# Editing a nanobody against a phospholipase D-like protein

The target is a phospholipase D-like domain-containing protein from Bacillaceae, possibly just one domain of it.

Target sequence: MERISITKLLVLYEEVSYFLETVTVEDSLSIQEKLEENTYVKERLHKLFPNLTSTEIYNILLMFKIQRERLRSKENKVDFVGTFPTNIDSDLRQTISVVRQIILEAEKSILITGYSISEFISEIIDLLLLKSRQGINVQFFIDKGVNGQAFFDQKLRNANFKVYKYKRNESFSSLHAKIIVSDNKKAFVSSSNLSYNGIVNNIEIGTLVTGEKVKSISNLFEKLLNRDLFFELT

Starting nanobody, numbered sequentially along the chain: QVQLQESGGGLVEAGGSLRLSCLGSGLTLSTFLVGWFRQAPGKEREFVASISMSGGSTNYADSVKGRFTISRDNAKNTVYLQMSSLKPEDTAVYYCAGYSATEGSVWGQGTQVTVSS

The predicted pose of the binder on its target:
């Protein structure tokens, strides 16, 4: 049995991939119709695989289309986000809009870190509390304890809103991460604290990451909790 | 101009009912997480109820659960709070607040609800 060279397969793969961008996954008849319209691709497939029926080819192409869509959905995307004067023309999204959106879109969980709760603008804290009342699991990791009555008020007391204070330890002096993770799938990583200045007044650059690599952040904090590096504040 | 306007407050006897409305002007409430809050004289503002952007998820403070119902009608750009079995301790100014990615937080001016014993 003659084996097809990798070079020939790579050329075919690129041609098939280009063709598959023209059809939708939900429509196997679209694959059949589009392949009949594209005699070049059809003829190349039958020449390289003369023992396959047309139906077998359609099903194989459908499998490739499904796999490409799954790989695309697992691709990590990176966007830059900025805080800067509003009169500057830029294609970067504004930090405050991204922070609001990542919290509003959460359907299961929010992991957020900062120096202290009192440094966050009240709008963001209120939004987190509302999400927690909707059943979204909110974990708020801080370096300094909550000052004043806000932590002990009804705003912070519910089963879905947990505040964890870093236990200062000999090996590591502080929690300095400035992140928001939504649904273990989106992460916003900031250059500064998510305070009024960091969101509105300073020039800042942050990063929004979407994809499976975000789980590495959530996994780290789960391990830190399991190593008893944080107090849960009541 | 972007704003929320509450209506439907007033004086009602204990055990009675009222329906509060929160109308959006210059904004599309379907893109907002909306909540009702209340503040009695000398007390801090407290959470009453909230409804998700989709309208499928609602939540209530324990003190009103079973008596109050939040709903939304996106075609009318309005969120409602149906209050039943009212008690004197429900007396407060009721505020509607909305949260969106583009507009941030938007608050209404409030509507007075007074429940007489």
């Amino acid at each position: 049995m003659e084996r097809i060279s990798i070079t020939k397969l790579l050329v075919l793969y690129e041609e098939v991939s280009y063709f598959l961008e023209t059809v939708t996954v939900e429509d196997s008849l679209s694959i059949q119709e589009k392949l009949e319209e594209n005699t070049y691709v059809k003829e190349r497939l039958h020449k390289l695989f003369p023992n396959l029926t047309s139906t077998e080819i359609y099903n194989i192409l459908l499998m490739f289309k499904i796999q490409r869509e799954r790989l695309r959905s697992k691709e990590n995307k990176v966007d830059f986000v900025g805080t800067f004067p509003t009169n500057i023309d830029s294609d970067l999204r504004q930090t405050i809009s991204v922070v609001r959106q990542i919290i509003l879109e959460a359907e299961k969980s929010i992991l957020i870190t900062g120096y202290s709760i009192s440094e966050f603008i009240s709008e963001i804290i209120d939004l987190l509390l509302l999400k927690s009342r909707q059943g979204i699991n909110v974990q708020f990791f801080i370096d300094k304890g909550v000052n004043g009555q806000a932590f002990f008020d009804q705003k912070l007391r519910n089963a879905n809103f947990k505040v964890y204070k870093y236990k200062r330890n000999e090996s590591f002096s502080s929690l300095h991460a400035k992140i928001i993770v939504s649904d273990n799938k989106k992460a916003f990583v900031s250059s500064s604290n998510l305070s009024y200045n960091g969101i509105v007044n300073n020039i800042e650059i942050g990063t929004l990451v979407t994809g499976e690599k975000v789980k590495s952040i959530s996994n780290l904090f789960e391990k830190l909790l399991n190593r008893d590096l944080f107090f849960e504040l009541t | 101009q972007v704003q929320l306007q509450e209506s439907g407050g007033g004086l009602v006897e204990a055990g009675g009912s009222l329906r509060l409305s929160c109308l959006g002007s210059g904004l599309t409430l379907s893109t907002f997480l909306v909540g009702w809050f209340r503040q009695a004289p000398g007390k801090e503002r407290e959470f009453v109820a909230s409804i998700s952007m989709s309208g499928g998820s609602t939540n209530y403070a324990d003190s009103v659960k079973g008596r109050f119902t939040i709903s939304r009608d996106n075609a009318k750009n309005t969120v409602y709070l149906q209050m039943s079995s009212l008690k004197p301790e429900d007396t407060a100014v009721y505020y509607c607040a909305g949260y969106s990615a583009t507009e941030g937080s938007v608050w209404g001016q409030g509507t007075q609800v007074t429940v007489s014993s």

Every complex described here is a computer model, and every binding outcome is a prediction drawn from those models rather than a measurement.

## 1. L33S

The first candidate carries L33S, in the binder's CDR1, and the edit is predicted to be severely damaging. In the starting design, Leu33 rests against the target's Leu104 and Leu130, two hydrophobic residues on a helical surface. With serine there, the model no longer settles on a reliable binding arrangement.

Serine is short and polar, so it probably leaves those leucines without a partner to cover them. The starting design remains the incumbent, the best so far and the basis for the next edit.

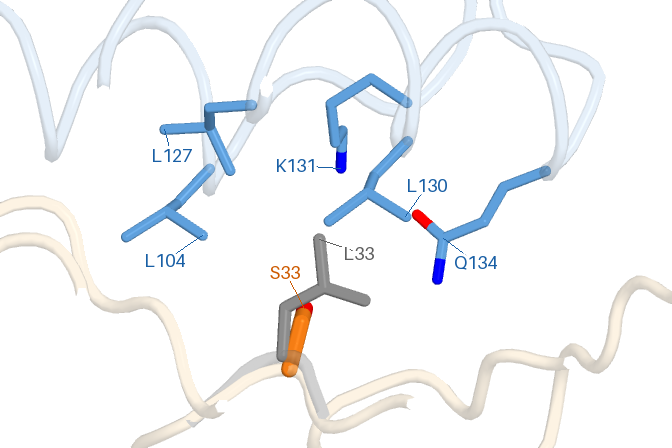
L33S laid onto the earlier design's pose, with the old side chain in gray, the new one in orange, and target residues Leu104, Leu127, Leu130, Lys131 and Gln134 in blue. Here and below, any dashes link polar atoms that lie close in one sampled model; some don't hold up in repeat predictions, and the text doesn't count them.

## 2. T102Y

T102Y, in CDR3, is computed to be unfavorable. The binder's Thr102 only grazes the target's Arg100, whereas the tyrosine lies against the target's Ser97.

The new contact does not explain the setback, though a small polar serine offers an aromatic ring little hydrophobic surface in return for its bulk. Threonine stays.

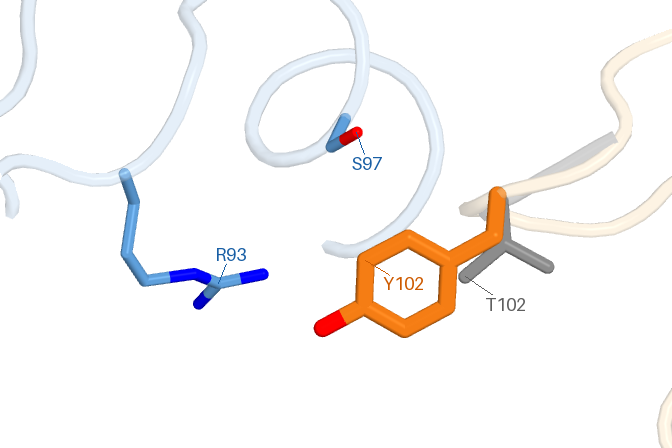
T102Y beside the target's Arg93 and Ser97.

## 3. Y99L

Also in CDR3, Y99L is predicted to be highly damaging. The binder's Tyr99 lies across the target's Asp126, Leu127 and Leu130, and the leucine candidate yields no dependable complex.

Leucine might seem a natural partner for two other leucines, but hydrophobicity alone appears insufficient. Tyrosine's longer reach and broad, flat ring may be what allow it to cover this stretch of the target. The incumbent is unchanged.

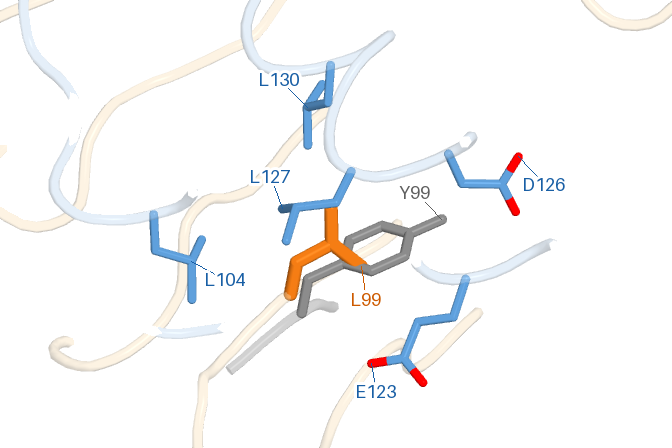
Y99L with the target's Leu104, Glu123, Asp126, Leu127 and Leu130.

## 4. S100G

The next CDR3 edit, S100G, is computed to be favorable. Serine and glycine both make only glancing contact with the target's Arg100 and Leu104. The difference appears two residues along the loop, where the binder's Thr102 gains a backbone hydrogen bond to the target's Arg100.

Glycine has no side chain and can adopt backbone angles that other residues find costly. It plausibly lets CDR3 settle into a better shape against the target. This candidate becomes the incumbent.

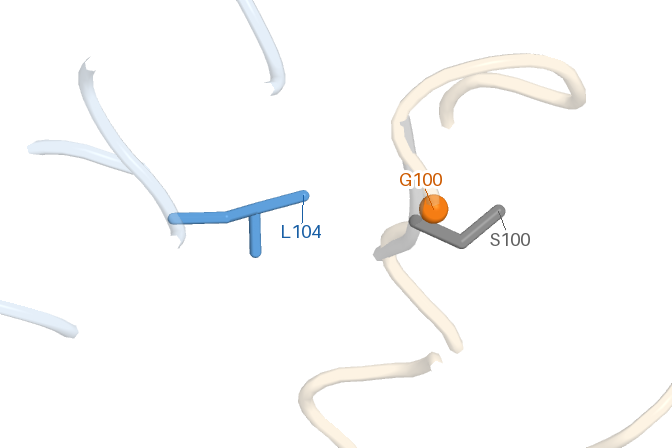
S100G near the target's Leu104.

## 5. L33I

Back in CDR1, L33I is predicted to be damaging. The binder's Leu33 contacts the target's Leu104 and Leu130. Isoleucine keeps Leu104 but trades Leu130 for the target's Lys131.

The two side chains are equal in size and similarly hydrophobic, but isoleucine branches closer to the backbone. That shape seems less able to bridge the target's leucine pair, and the stem of a lysine may be a poor substitute. Leu33 is retained.

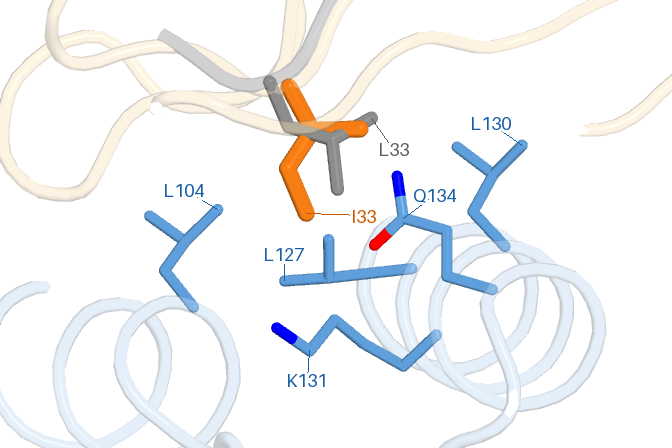
L33I among the target's Leu104, Leu127, Leu130, Lys131 and Gln134.

## 6. L33F

With L33F, the candidate is computed to be unfavorable relative to the incumbent. Phenylalanine preserves the contacts with the target's Leu104 and Leu130 and extends to its Lys131 and Gln134. That same Gln134 also gains a hydrogen bond from the backbone of the binder's Ser57 and a contact with the binder's Asn59.

These additions do not account for the poorer result. The rigid ring may touch more of the target while fitting less comfortably than leucine. The edit is dropped.

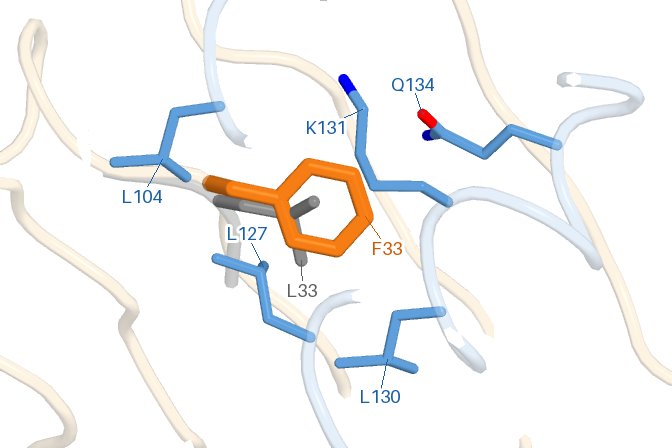
L33F among the target's Leu104, Leu127, Leu130, Lys131 and Gln134.

## 7. G100I

Editing CDR3 with G100I is predicted to be severely damaging. The incumbent's Gly100 sits at the fringe of the target's Arg100 and Leu104, and with isoleucine the model cannot place the nanobody with any certainty.

A nearby target leucine does not guarantee room for a hydrophobic partner. Isoleucine adds bulk and restricts the backbone, either of which could disrupt the loop shape that glycine allows. Gly100 stays.

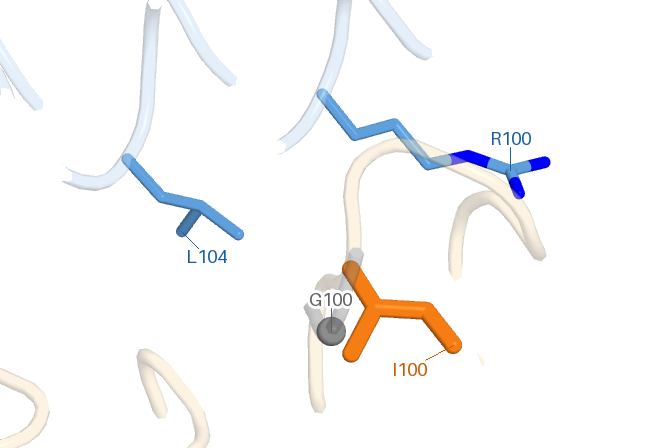
G100I laid onto the earlier design's pose, near the target's Arg100 and Leu104.

## 8. N59G

N59G, in CDR2, is predicted to be advantageous. The binder's Asn59 leans on the target's Arg133 and forms a hydrogen bond to its backbone. Glycine gives up both interactions and merely brushes the target's Arg133 and Gln134. Elsewhere in CDR2, the binder's Met53 gains a contact with the target's Glu105.

A hydrogen bond is not always worth the side chain that supplies it, especially where water could serve instead. Removing the asparagine may relieve crowding and let CDR2 seat better. The incumbent now carries S100G+N59G.

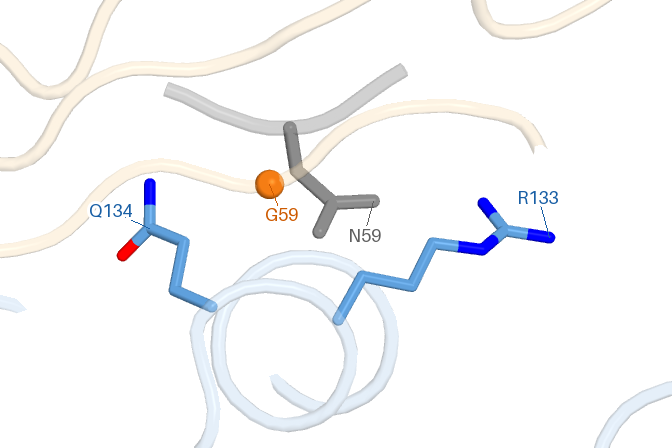
N59G beside the target's Arg133 and Gln134.

## 9. Y99R

For Y99R in CDR3, the computed outcome is strongly unfavorable. In the incumbent, Tyr99 covers the target's Leu127 and Leu130, while the arginine candidate has no trustworthy docked arrangement.

Arginine has reach, and the target's acidic Glu123 is nearby, but it brings a flexible, charged side chain to a hydrophobic patch. Together with Y99L, this suggests that the flat aromatic ring matters more than length or hydrophobicity alone. Tyrosine is kept.

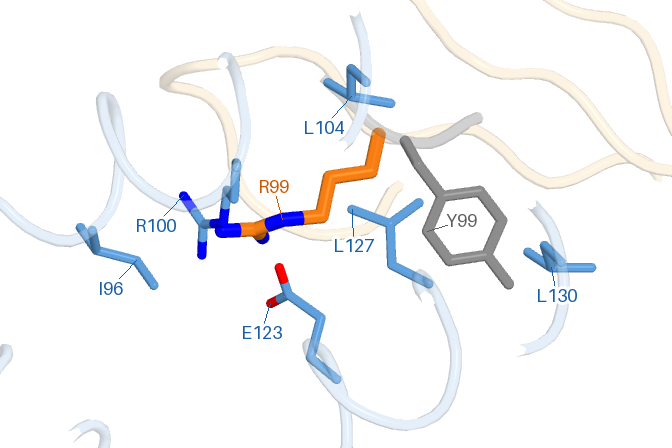
Y99R laid onto the earlier design's pose, with the target's Ile96, Arg100, Leu104, Glu123, Leu127 and Leu130.

## 10. S105Y

Further along CDR3, S105Y is predicted to be damaging. The binder's Ser105 hardly reaches the target's Glu123, whereas tyrosine presses against both Glu123 and Asp126.

The rest of the loop changes its contacts too. The binder's Tyr99 leaves the target's Leu130, meets its Arg100 and Leu104, and forms a hydrogen bond to its Glu123. The binder's Ala101 loses a backbone hydrogen bond to the target's Ser97. The added ring seems to pull CDR3 out of a better arrangement, and the incumbent stands.

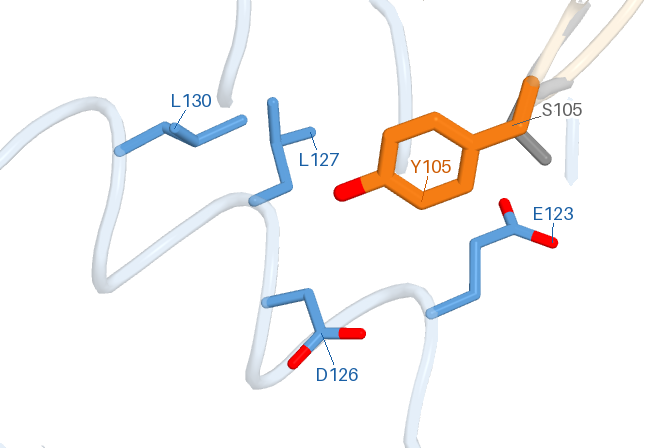
S105Y with the target's Glu123, Asp126, Leu127 and Leu130.

## 11. S105L

At the same position, S105L is predicted to be tolerated, leaving the outcome about the same. Like serine, leucine only skims the target's Glu123.

The position can evidently hold something larger than serine, so the trouble with tyrosine more likely lies in its particular rearrangement of the loop. With nothing gained, the incumbent keeps Ser105.

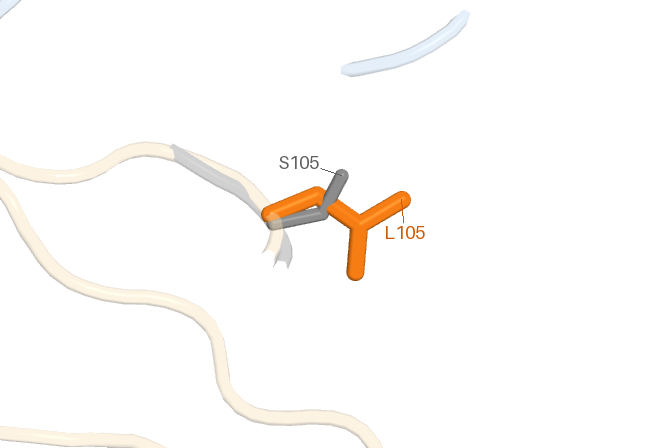
S105L, with no target residue close enough to be drawn.

## 12. G100N

G100N, in CDR3, is computed to be unfavorable. Asparagine makes the same faint contact with the target's Arg100 and Leu104 as glycine does. Over in CDR2, however, the binder's Met53 loses its hold on the target's Leu104 and Glu105.

A side chain here may shift how the whole nanobody sits. Serine, asparagine and isoleucine all fare worse than glycine, which points to a need for space or backbone freedom. The edit is not carried forward.

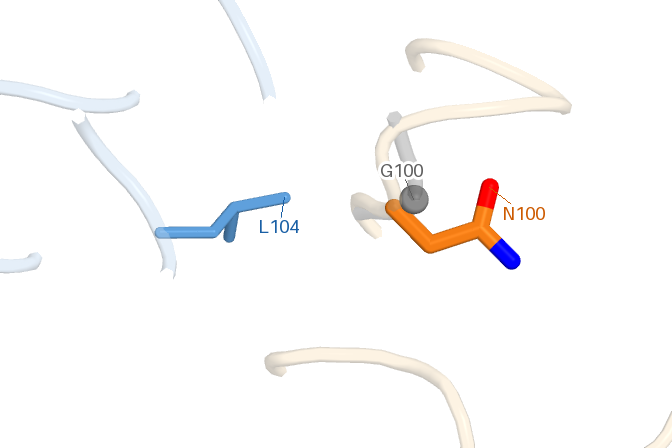
G100N near the target's Leu104.

## 13. G59L

In CDR2, G59L is predicted to be highly damaging. The incumbent's Gly59 lies just within reach of the target's Arg133 and Gln134, and the leucine candidate gives no convincing binding pose.

Leucine puts bulk back beside these polar residues without asparagine's ability to form side-chain hydrogen bonds. That would explain the order of preference, with glycine ahead of asparagine and leucine far behind. Gly59 remains.

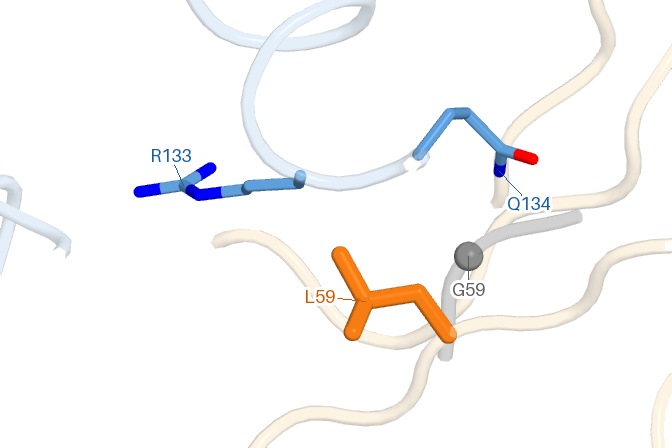
G59L beside the target's Arg133 and Gln134.

## 14. I51V

The CDR2 edit I51V is computed to be roughly neutral. Isoleucine and valine alike have only marginal contact with the target's Gln134.

Valine is a carbon shorter but keeps the same branched, hydrophobic character, and the interface appears indifferent to that small change. The incumbent retains Ile51.

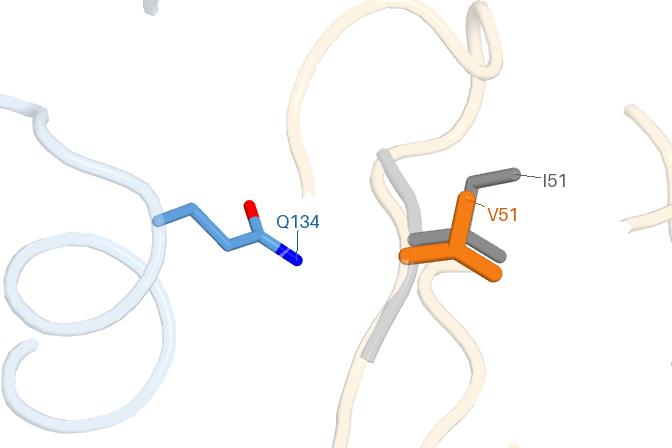
I51V near the target's Gln134.

## 15. S54D

S54D, also in CDR2, is predicted to be tolerated, with no clear gain or loss. Neither serine nor aspartate holds a lasting contact with the target. Elsewhere, the binder's framework residue Phe37 meets the target's Leu130, and the backbone of the binder's Ser105 forms a hydrogen bond to the target's Glu123. The binder's Met53 slips off the target's Glu105.

The new charge probably stays in solvent, and the shifts elsewhere add up to little. Ser54 stays.

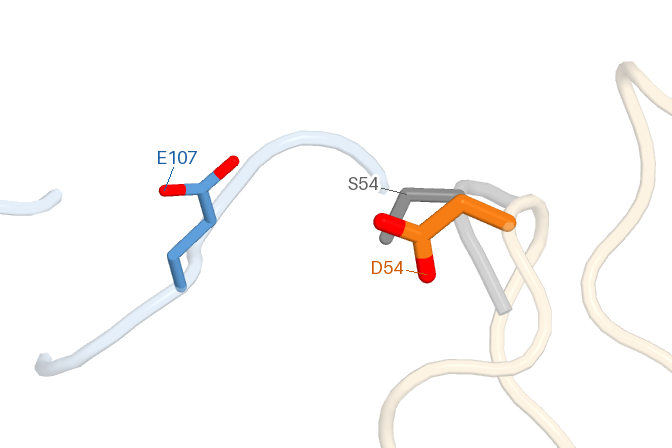
S54D with the target's Glu107.

## 16. L33F

Tried on the incumbent that now includes Gly59, L33F is again computed to be unfavorable. Leu33 here already contacts the target's Leu104, Leu130 and Lys131, and phenylalanine adds the target's Gln134. The binder's Phe37 also meets the target's Leu130, and the backbone of the binder's Ser57 forms a hydrogen bond to the target's Gln134.

Once more, the extra contacts leave the result unexplained. Seeing it in both backgrounds supports the inference that leucine is the better fit, and the incumbent holds.

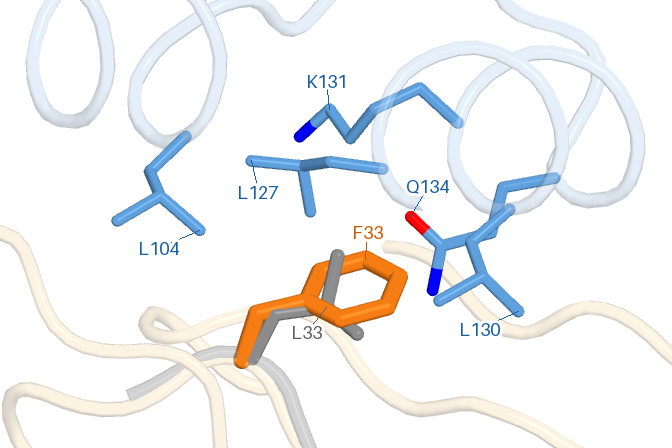
L33F among the target's Leu104, Leu127, Leu130, Lys131 and Gln134.

## The best design

The best design carries S100G+N59G. It is predicted to be far better than the starting nanobody, and its interface is modeled with confidence.

Final sequence: QVQLQESGGGLVEAGGSLRLSCLGSGLTLSTFLVGWFRQAPGKEREFVASISMSGGSTGYADSVKGRFTISRDNAKNTVYLQMSSLKPEDTAVYYCAGYGATEGSVWGQGTQVTVSS

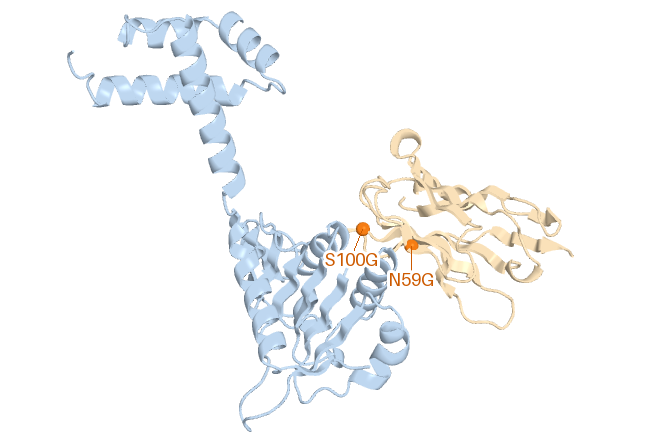
The whole final complex, with the target in pale blue, the binder in pale orange, and the positions changed by S100G+N59G as orange spheres.

## What this target wants from a binder

The predictions favor a binder that closely covers the target's helical patch of Leu104, Leu127 and Leu130. Binder position 33 is best served by leucine, which spans the target's Leu104 and Leu130 and reaches its Lys131. Position 99 does best with tyrosine, whose ring lies over the target's Leu127 and Leu130.

Around that core, the binder's framework Phe47 rests on the target's Leu130 and Arg133, and its Met53 on the target's Leu104 and Glu105. The binder's Ser50 forms a hydrogen bond to the target's Gln134. The binder's Ala101 touches the target's Gln101 and makes backbone hydrogen bonds to its Ser97 and Arg100. These supporting positions were not edited, so their preferences are untested.

At binder positions 59 and 100, the predictions favor glycine, probably because it lets the neighboring loop residues settle against the target. Valine at 51, aspartate at 54 and leucine at 105 make little predicted difference. The models argue against bulk at 59 or 100, tyrosine at 102 or 105, leucine or arginine at 99, and serine, isoleucine or phenylalanine at 33. On this surface, they favor a well-fitted hydrophobic core with room around it over simply adding contacts.